Q: The target is a DUF309 domain-containing protein from Chloroflexineae: MGSSDHQCSEAADALVCGIHLFNQGEFWHAHEQWEICWRAAQGMDADFYQALIQSAAALVKWRQGNLRGLRLNWAKAQRRLSRLPSFYRGIDLARLQTAMTALVNDPELASAPVLDLPPAQ

The starting binder is a nanobody: QVQLVESGGALVQPGGSLRLSCAASGFIPNVLAMSWYRQAPGKEREWVAAILVRRNEISYEDSVKGRFTISRDDARNTVYLQMNSLKPEDTAVYYCARNTLDEDGDPEYWGQGTQVTVSS

A model of the two together, with the target as the first chain:
């Protein structure tokens, strides 16, 4: 597993880097970026990054054709999302939940979710 | 019971190429994914590549990207793995597999495996 070509260079940008990788279908590398964020996070931030990490993990399993892995990892993400507001750190989490739910219900035809970039800060 | 049969495994020098084939003996309904796995000596079986059938979306494990190509021939009910620029660490038994919508978890259908050995 080599990730050096897909890693962003700065920890402060790891949320945004993960979003770019996620939107490109590089779910494993996106989750690696968000783990950088998670290691420094507490409280709601920790739940937020864990939800993103588990959503990416679910999509890794989906791309492998592993529907059980998709469902189990998505369930973990949903439990984290239930503790968060629908919009957090510039990310529309309700939209993510809607897209992932559609994918779990129609894994053959649904598209992978896309995350909006947060406003520059 | 439908069977998957791999062929094409061989001993090859580093830098060489091989093409693996996986033929299904009959129709498998509701196939979600067609995939290749490999198992090196002393290691757990690992995923290598897959095609999500309906959208024809292809994905690869990082260490094989750019070197391996998965493809399918629906008329022959066959999936291929073209392996280029082979390295000693690619040495493994290669398995083809199918996931279906009717069963979740690990692939429901597996081949018997074909040995690929890359050595100088």
């Amino acid at each position: 597993m080599g990730s050096s070509d897909h890693q962003c260079s700065e920890a402060a940008d790891a949320l945004v880097c993960g979003i770019h990788l996620f939107n490109q279908g590089e779910f494993w590398h996106a989750h690696e970026q968000w783990e950088i964020c998670w290691r420094a996070a507490q409280g709601m931030d920790a739940d937020f990054y864990q939800a993103l990490i588990q959503s990416a993990a679910a999509l890794v399993k989906w791309r492998q054709g592993n529907l059980r892995g998709l469902r189990l990892n998505w369930a973990k993400a949903q439990r984290r999302l239930s503790r968060l507001p629908s919009f957090y750190r510039g990310i529309d989490l309700a939209r993510l939940q809607t897209a992932m739910t559609a994918l779990v219900n129609d894994p053959e035809l649904a598209s992978a979710p896309v995350l909006d970039l947060p406003p520059a800060q | 019971q439908v069977q998957l049969v791999e062929s094409g495994g061989a001993l090859v020098q580093p830098g060489g190429s091989l093409r693996l084939s996986c033929a299904a003996s009959g129709f498998i309904p509701n196939v979600l994914a067609m995939s290749w796995y490999r198992q090196a000596p002393g290691k757990e079986r690992e995923w290598v590549a897959a095609i999500l059938v309906r959208r024809n979306e292809i994905s690869y494990e990082d260490s094989v990207k750019g070197r391996f190509t998965i493809s399918r021939d629906d008329a022959r009910n066959t999936v291929y793995l073209q392996m280029n620029s082979l390295k000693p660490e690619d040495t493994a038994v290669y398995y083809c597999a199918r996931n279906t919508l009717d069963e979740d978890g690990d692939p429901e259908y597996w081949g018997q495996g074909t040995q690929v050995t890359v050595s100088s």

A: All structures and outcomes here are computed, with changes in binding judged by how a structure predictor scores the interface rather than by experiment.

Q: With each chain numbered sequentially, what does L32I do in the binder's CDR1?

A: It comes out behind the starting design, our reference, in the prediction. Isoleucine keeps leucine's size and hydrophobicity but branches closer to the backbone. Neither design is placed reliably on the target, so contacts cannot explain the difference.

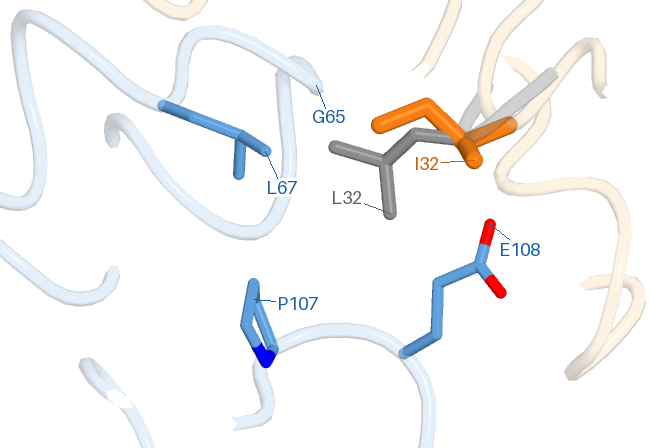
L32I is shown with the old side chain in gray, the new one in orange, and target residues G65, L67, P107 and E108 in blue. Each close-up shows one of several predicted models, with close polar atoms joined by dashes; the description keeps to bonds found in a majority of the models.

Q: What about I58W, in CDR2?

A: That design is inferior by the score, and I58 stays. The mutation swaps an aliphatic side chain for a bulky aromatic one, but the binding position is uncertain with either.

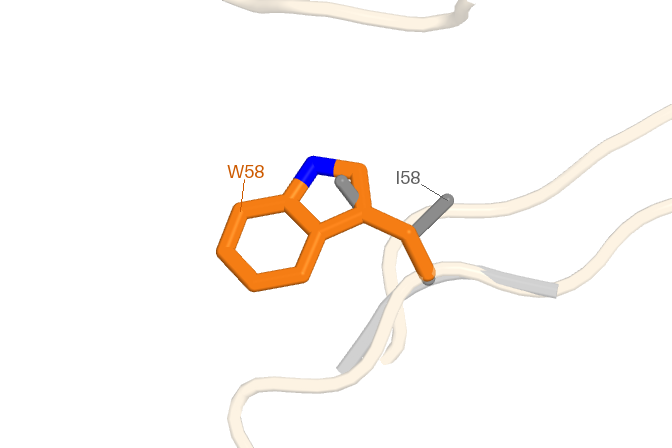
I58W is shown with the old binder laid onto the new pose and no target residue near enough to draw.

Q: How does L32Q fare?

A: The prediction puts it behind the reference. Glutamine brings a polar amide to a hydrophobic position in CDR1. Without a dependable pose before or after, no particular contact can be blamed, and leucine is kept.

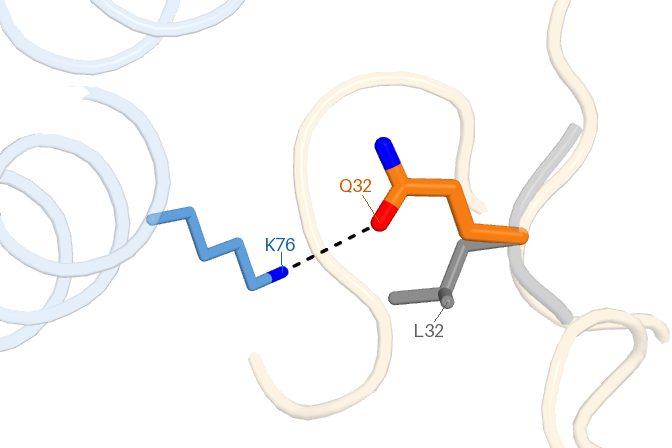
L32Q is shown with target K76, the old binder laid onto the new pose.

Q: And N99L, in CDR3?

A: By the score it is inferior, so it is dropped. Leucine resembles asparagine in shape, but its side chain cannot form hydrogen bonds. Both complexes are too uncertain to show whether that matters.

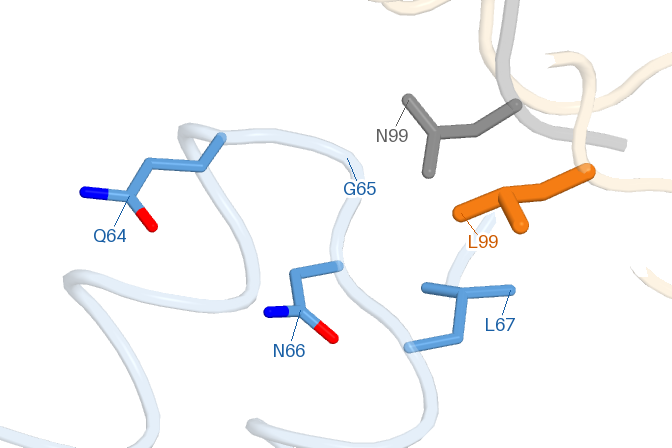
N99L is shown with target Q64, G65, N66 and L67.

Q: What happens next door with T100V?

A: This design comes out behind in the prediction, and T100 remains. Valine replaces threonine's hydroxyl with a methyl, removing polarity at nearly constant size. The binder still has no settled placement from which to read a cause.

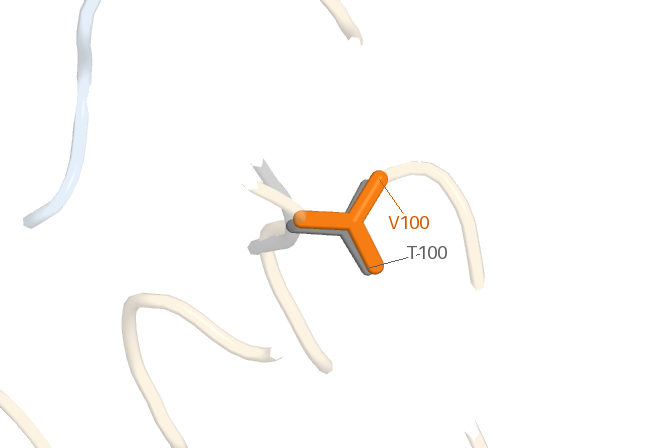
T100V is shown with no target residue close enough to draw.

Q: What does I58E do?

A: It is about level with the reference by the score and is not adopted. The isoleucine design has no trustworthy pose, and the new glutamate finds no consistent partner on the target, so the added negative charge has no evident role.

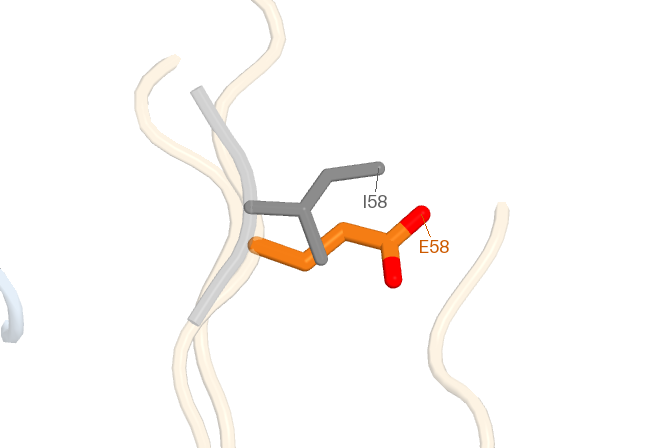
I58E is shown without any target residue in drawing range.

Q: How about A50W, in CDR2?

A: It falls behind in the prediction, leaving the reference unchanged. Going from a methyl to an indole demands much more room. Crowding is possible, but neither design docks convincingly enough to demonstrate it.

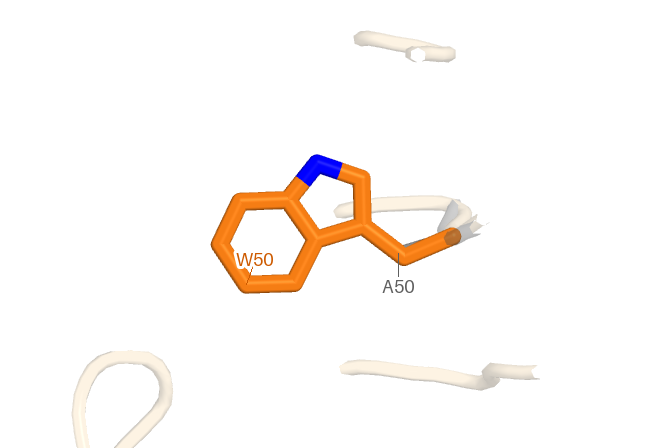
A50W is shown with the old binder superimposed on the new pose and no target residue in range.

Q: And R54H, in the same loop?

A: The score rates it inferior, so arginine stays. Histidine is shorter and mostly neutral, giving up both reach and positive charge. The placement is unresolved for both designs, so no lost partner can be identified from this pair.

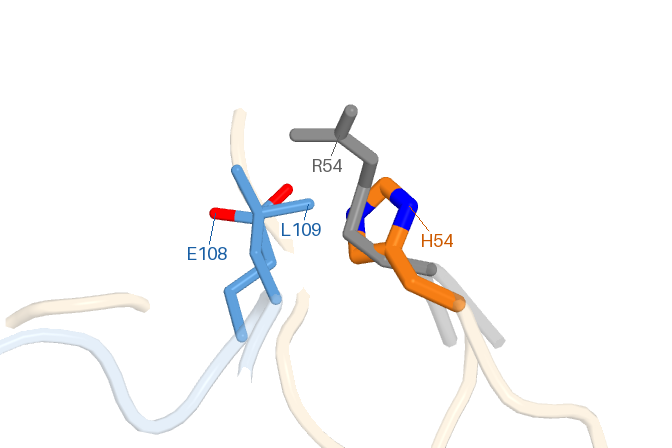
R54H is shown with target E108 and L109.

Q: What comes of E103S, in CDR3?

A: It comes out far ahead in the prediction and becomes the reference. The binder now has a credible pose, although S103 itself makes no lasting contact with the target. Removing a negative charge or a long side chain may help the loop settle, but direct contacts do not explain the gain.

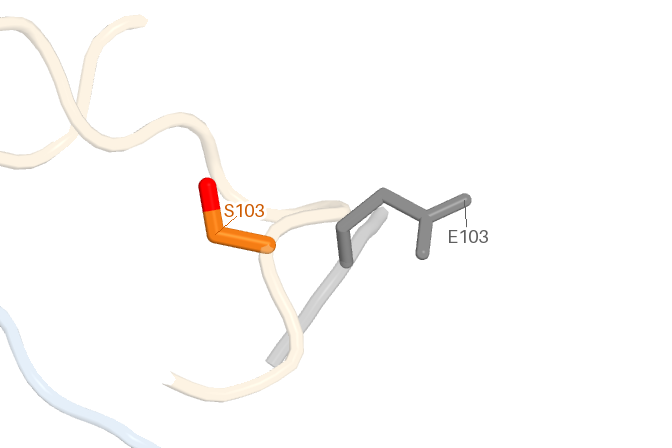
E103S is shown with no target residue near enough to include.

Q: With S103 in place, what does N99G do?

A: That design is far inferior by the score and is discarded. In the reference, binder N99 lies against target G65 and hydrogen-bonds to its backbone. With glycine, the pose is no longer reliable. Losing the amide is a plausible cause, though glycine's flexibility could also unsettle CDR3.

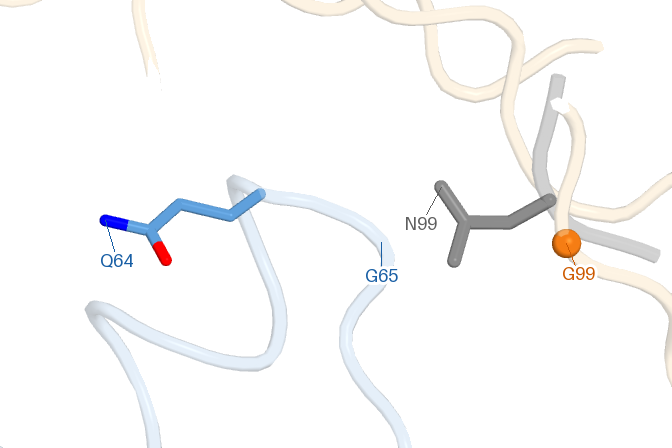
N99G is shown with target Q64 and G65.

Q: How does L101R, also in CDR3, compare?

A: It comes out behind in the prediction, so leucine is retained. Binder L101 rests against target E108, and arginine replaces that packing with a salt bridge. Elsewhere, binder L32 loses contact with target G65, while the binder's I58 backbone and S59 lose hydrogen bonds to target R63. The new charge pair apparently fails to repay those losses.

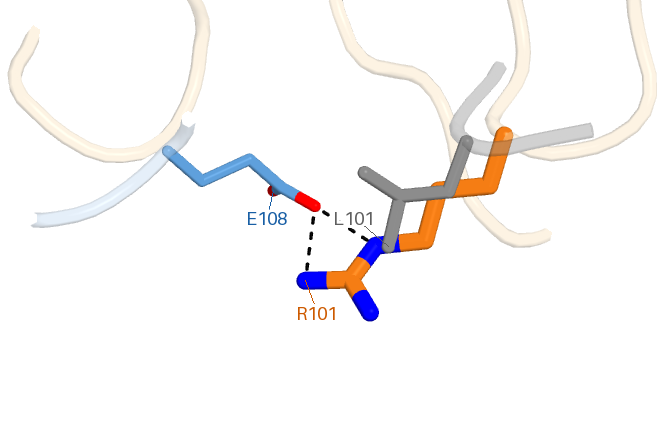
L101R is shown with target E108.

Q: What about P107A in the binder's CDR3?

A: This design is superior by the score and takes over as the reference. Neither proline nor alanine holds a steady contact with the target. In CDR2, however, R55 gains a hydrogen bond to the backbone of target A110 and stops packing against target L109. The hydrogen bonds from the binder's I58 backbone and S59 to target R63 also disappear. Releasing proline's backbone constraint may let the binder sit differently, but this mixed exchange does not clearly explain the gain.

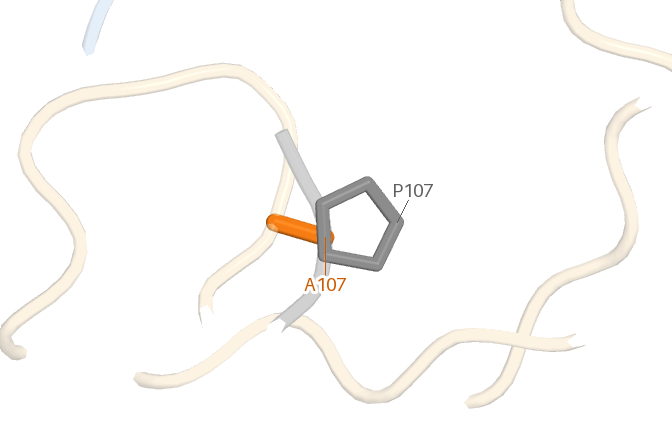
Binder P107A is shown with no target residue within drawing distance.

Q: On the reference carrying E103S/P107A, what does N99I do?

A: The prediction leaves it far behind, and N99 is kept. Asparagine's packing and hydrogen bond at target G65 give way to an uncertain pose. Isoleucine offers bulk without a polar group, which suggests that filling the space is not enough.

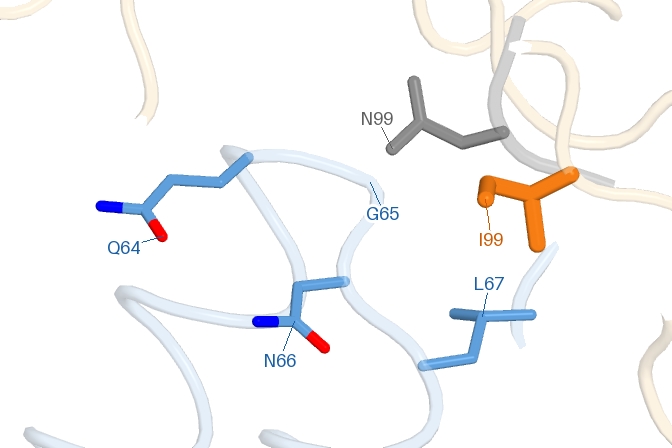
N99I is shown alongside target Q64, G65, N66 and L67.

Q: And V31I, in CDR1?

A: The two designs are roughly tied by the score, so valine stays. Both side chains only graze target E108. The position seems peripheral enough that one extra carbon makes little difference.

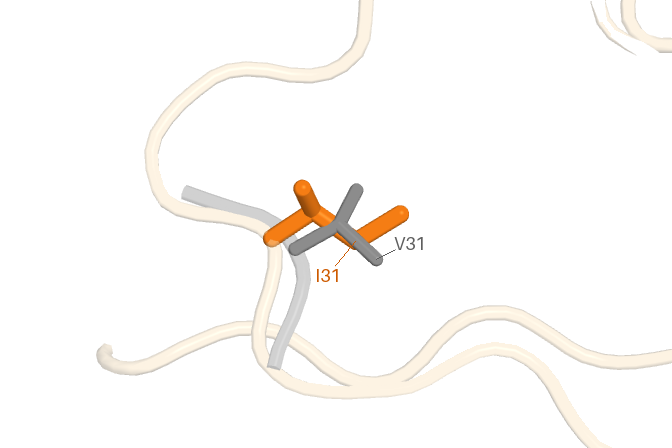
V31I is shown with no target residue drawn.

Q: What is the result of R54Y, in CDR2?

A: By the score it is far inferior, and the reference stands. Binder R54 lies along target E108 and L109 and forms a salt bridge with E108, whereas the tyrosine design cannot be placed with confidence. Like histidine earlier, tyrosine lacks the long, flexible, positively charged arm that this acidic spot appears to favor.

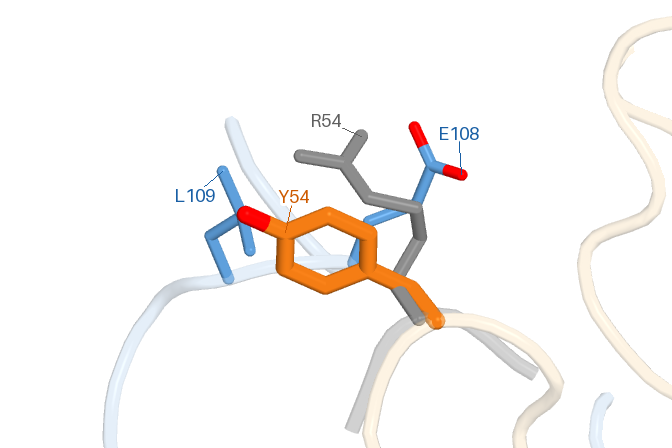
R54Y is shown with target E108 and L109, the variant laid onto the earlier design's pose.

Q: What does N99L do on the current reference?

A: Here it comes out far behind in the prediction and is again dropped. The reference has N99 bonded to the backbone of target G65, while the leucine design has no dependable pose. Glycine, isoleucine and leucine differ in size or shape, yet none has a side chain that can make this hydrogen bond, so its loss is the likeliest shared cause.

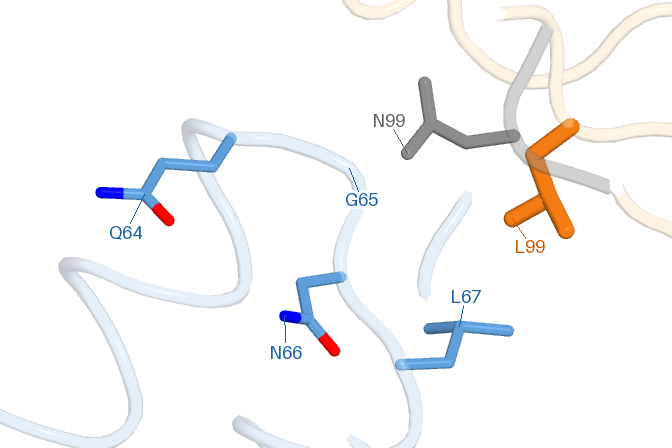
N99L is shown on the earlier design's pose, with target Q64, G65, N66 and L67.

Q: How does L32F, in CDR1, fare?

A: It comes out ahead in the prediction and is carried forward. Leucine contacts target G65, L67 and E108; phenylalanine keeps these and also reaches target P107. Aromatic rings often pack well against proline, and neither isoleucine nor glutamine offers such a broad, flat face, although those were assessed on the starting design. Elsewhere, the backbone of binder S103 gains a hydrogen bond to target R71, and binder D62 comes near target E26, a potentially repulsive pairing. The ring's packing may therefore be only part of the effect.

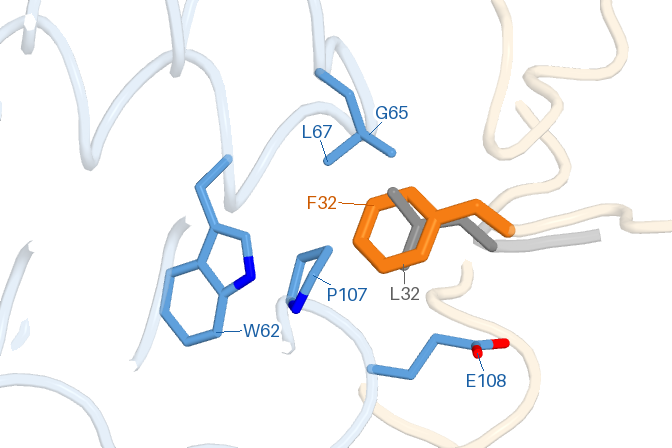
L32F is shown with target W62, G65, L67, P107 and E108.

Q: And A33L, beside it?

A: That design is far inferior by the score, so alanine remains. Binder A33 sits against target G65, and with leucine the placement becomes uncertain. Because glycine has no side chain, this contact is directly with the target's backbone, where there is probably little room beyond a methyl.

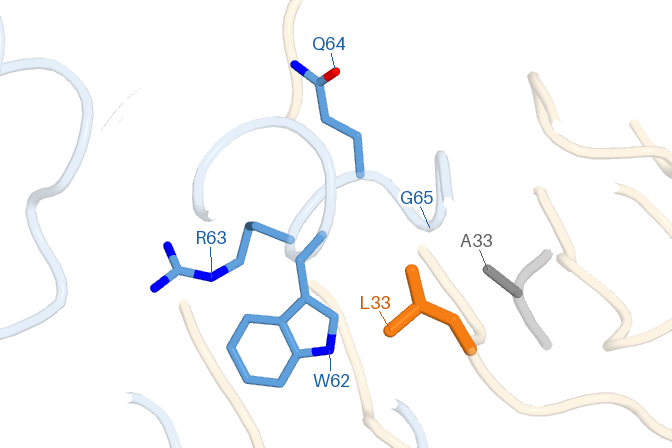
A33L is shown with target W62, R63, Q64 and G65.

Q: Which design is best overall?

A: The one carrying L32F/E103S/P107A, which comes out far ahead of the start in the prediction. Its interface is modelled with moderate confidence, and whether it really binds is unknown.

Its sequence is: QVQLVESGGALVQPGGSLRLSCAASGFIPNVFAMSWYRQAPGKEREWVAAILVRRNEISYEDSVKGRFTISRDDARNTVYLQMNSLKPEDTAVYYCARNTLDSDGDAEYWGQGTQVTVSS

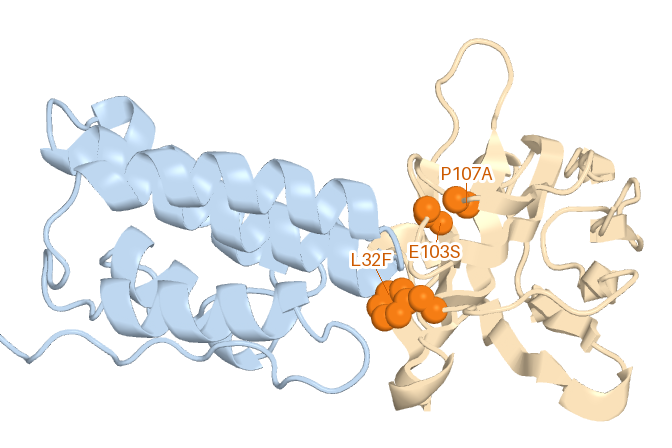
The whole final complex is shown with the target in pale blue, the binder in pale orange, and the L32F/E103S/P107A side chains as orange spheres.

Q: What does this target want from a binder?

A: The predictions favor a close fit around two target loops, one at G65 and N66 and the other from P107 to A110. Against target G65, they prefer a small binder residue at 33 and a hydrogen-bonding asparagine at 99. An aromatic F32 spans both loops. At target E108, they favor a salt bridge from binder R54 and packing from binder L101, while binder R55 lies against target W62 and E108 and bonds to the backbone of target A110.

Other modelled contacts surround these, though their individual worth is not established. Binder W47 and A50 meet target Q64, and binder L52 meets target W62. In CDR3, the S103 and D104 backbones hydrogen-bond to target R71 and R68 respectively, and D106 bonds to target N66. Binder S59 again bonds to target R63, binder D62 bonds to target H29, and binder K65 forms a salt bridge with target E26.

The predictions also favor serine at binder position 103 and alanine at 107, possibly through their effects on the shape of CDR3. They argue against adding bulk at binder positions 33 or, less clearly, 50, against removing the amide at 99, and against exchanging arginine for a ring at 54. Arginine at 101 is disfavored too, despite its salt bridge, so a new contact has to be weighed against what changes across the rest of the interface.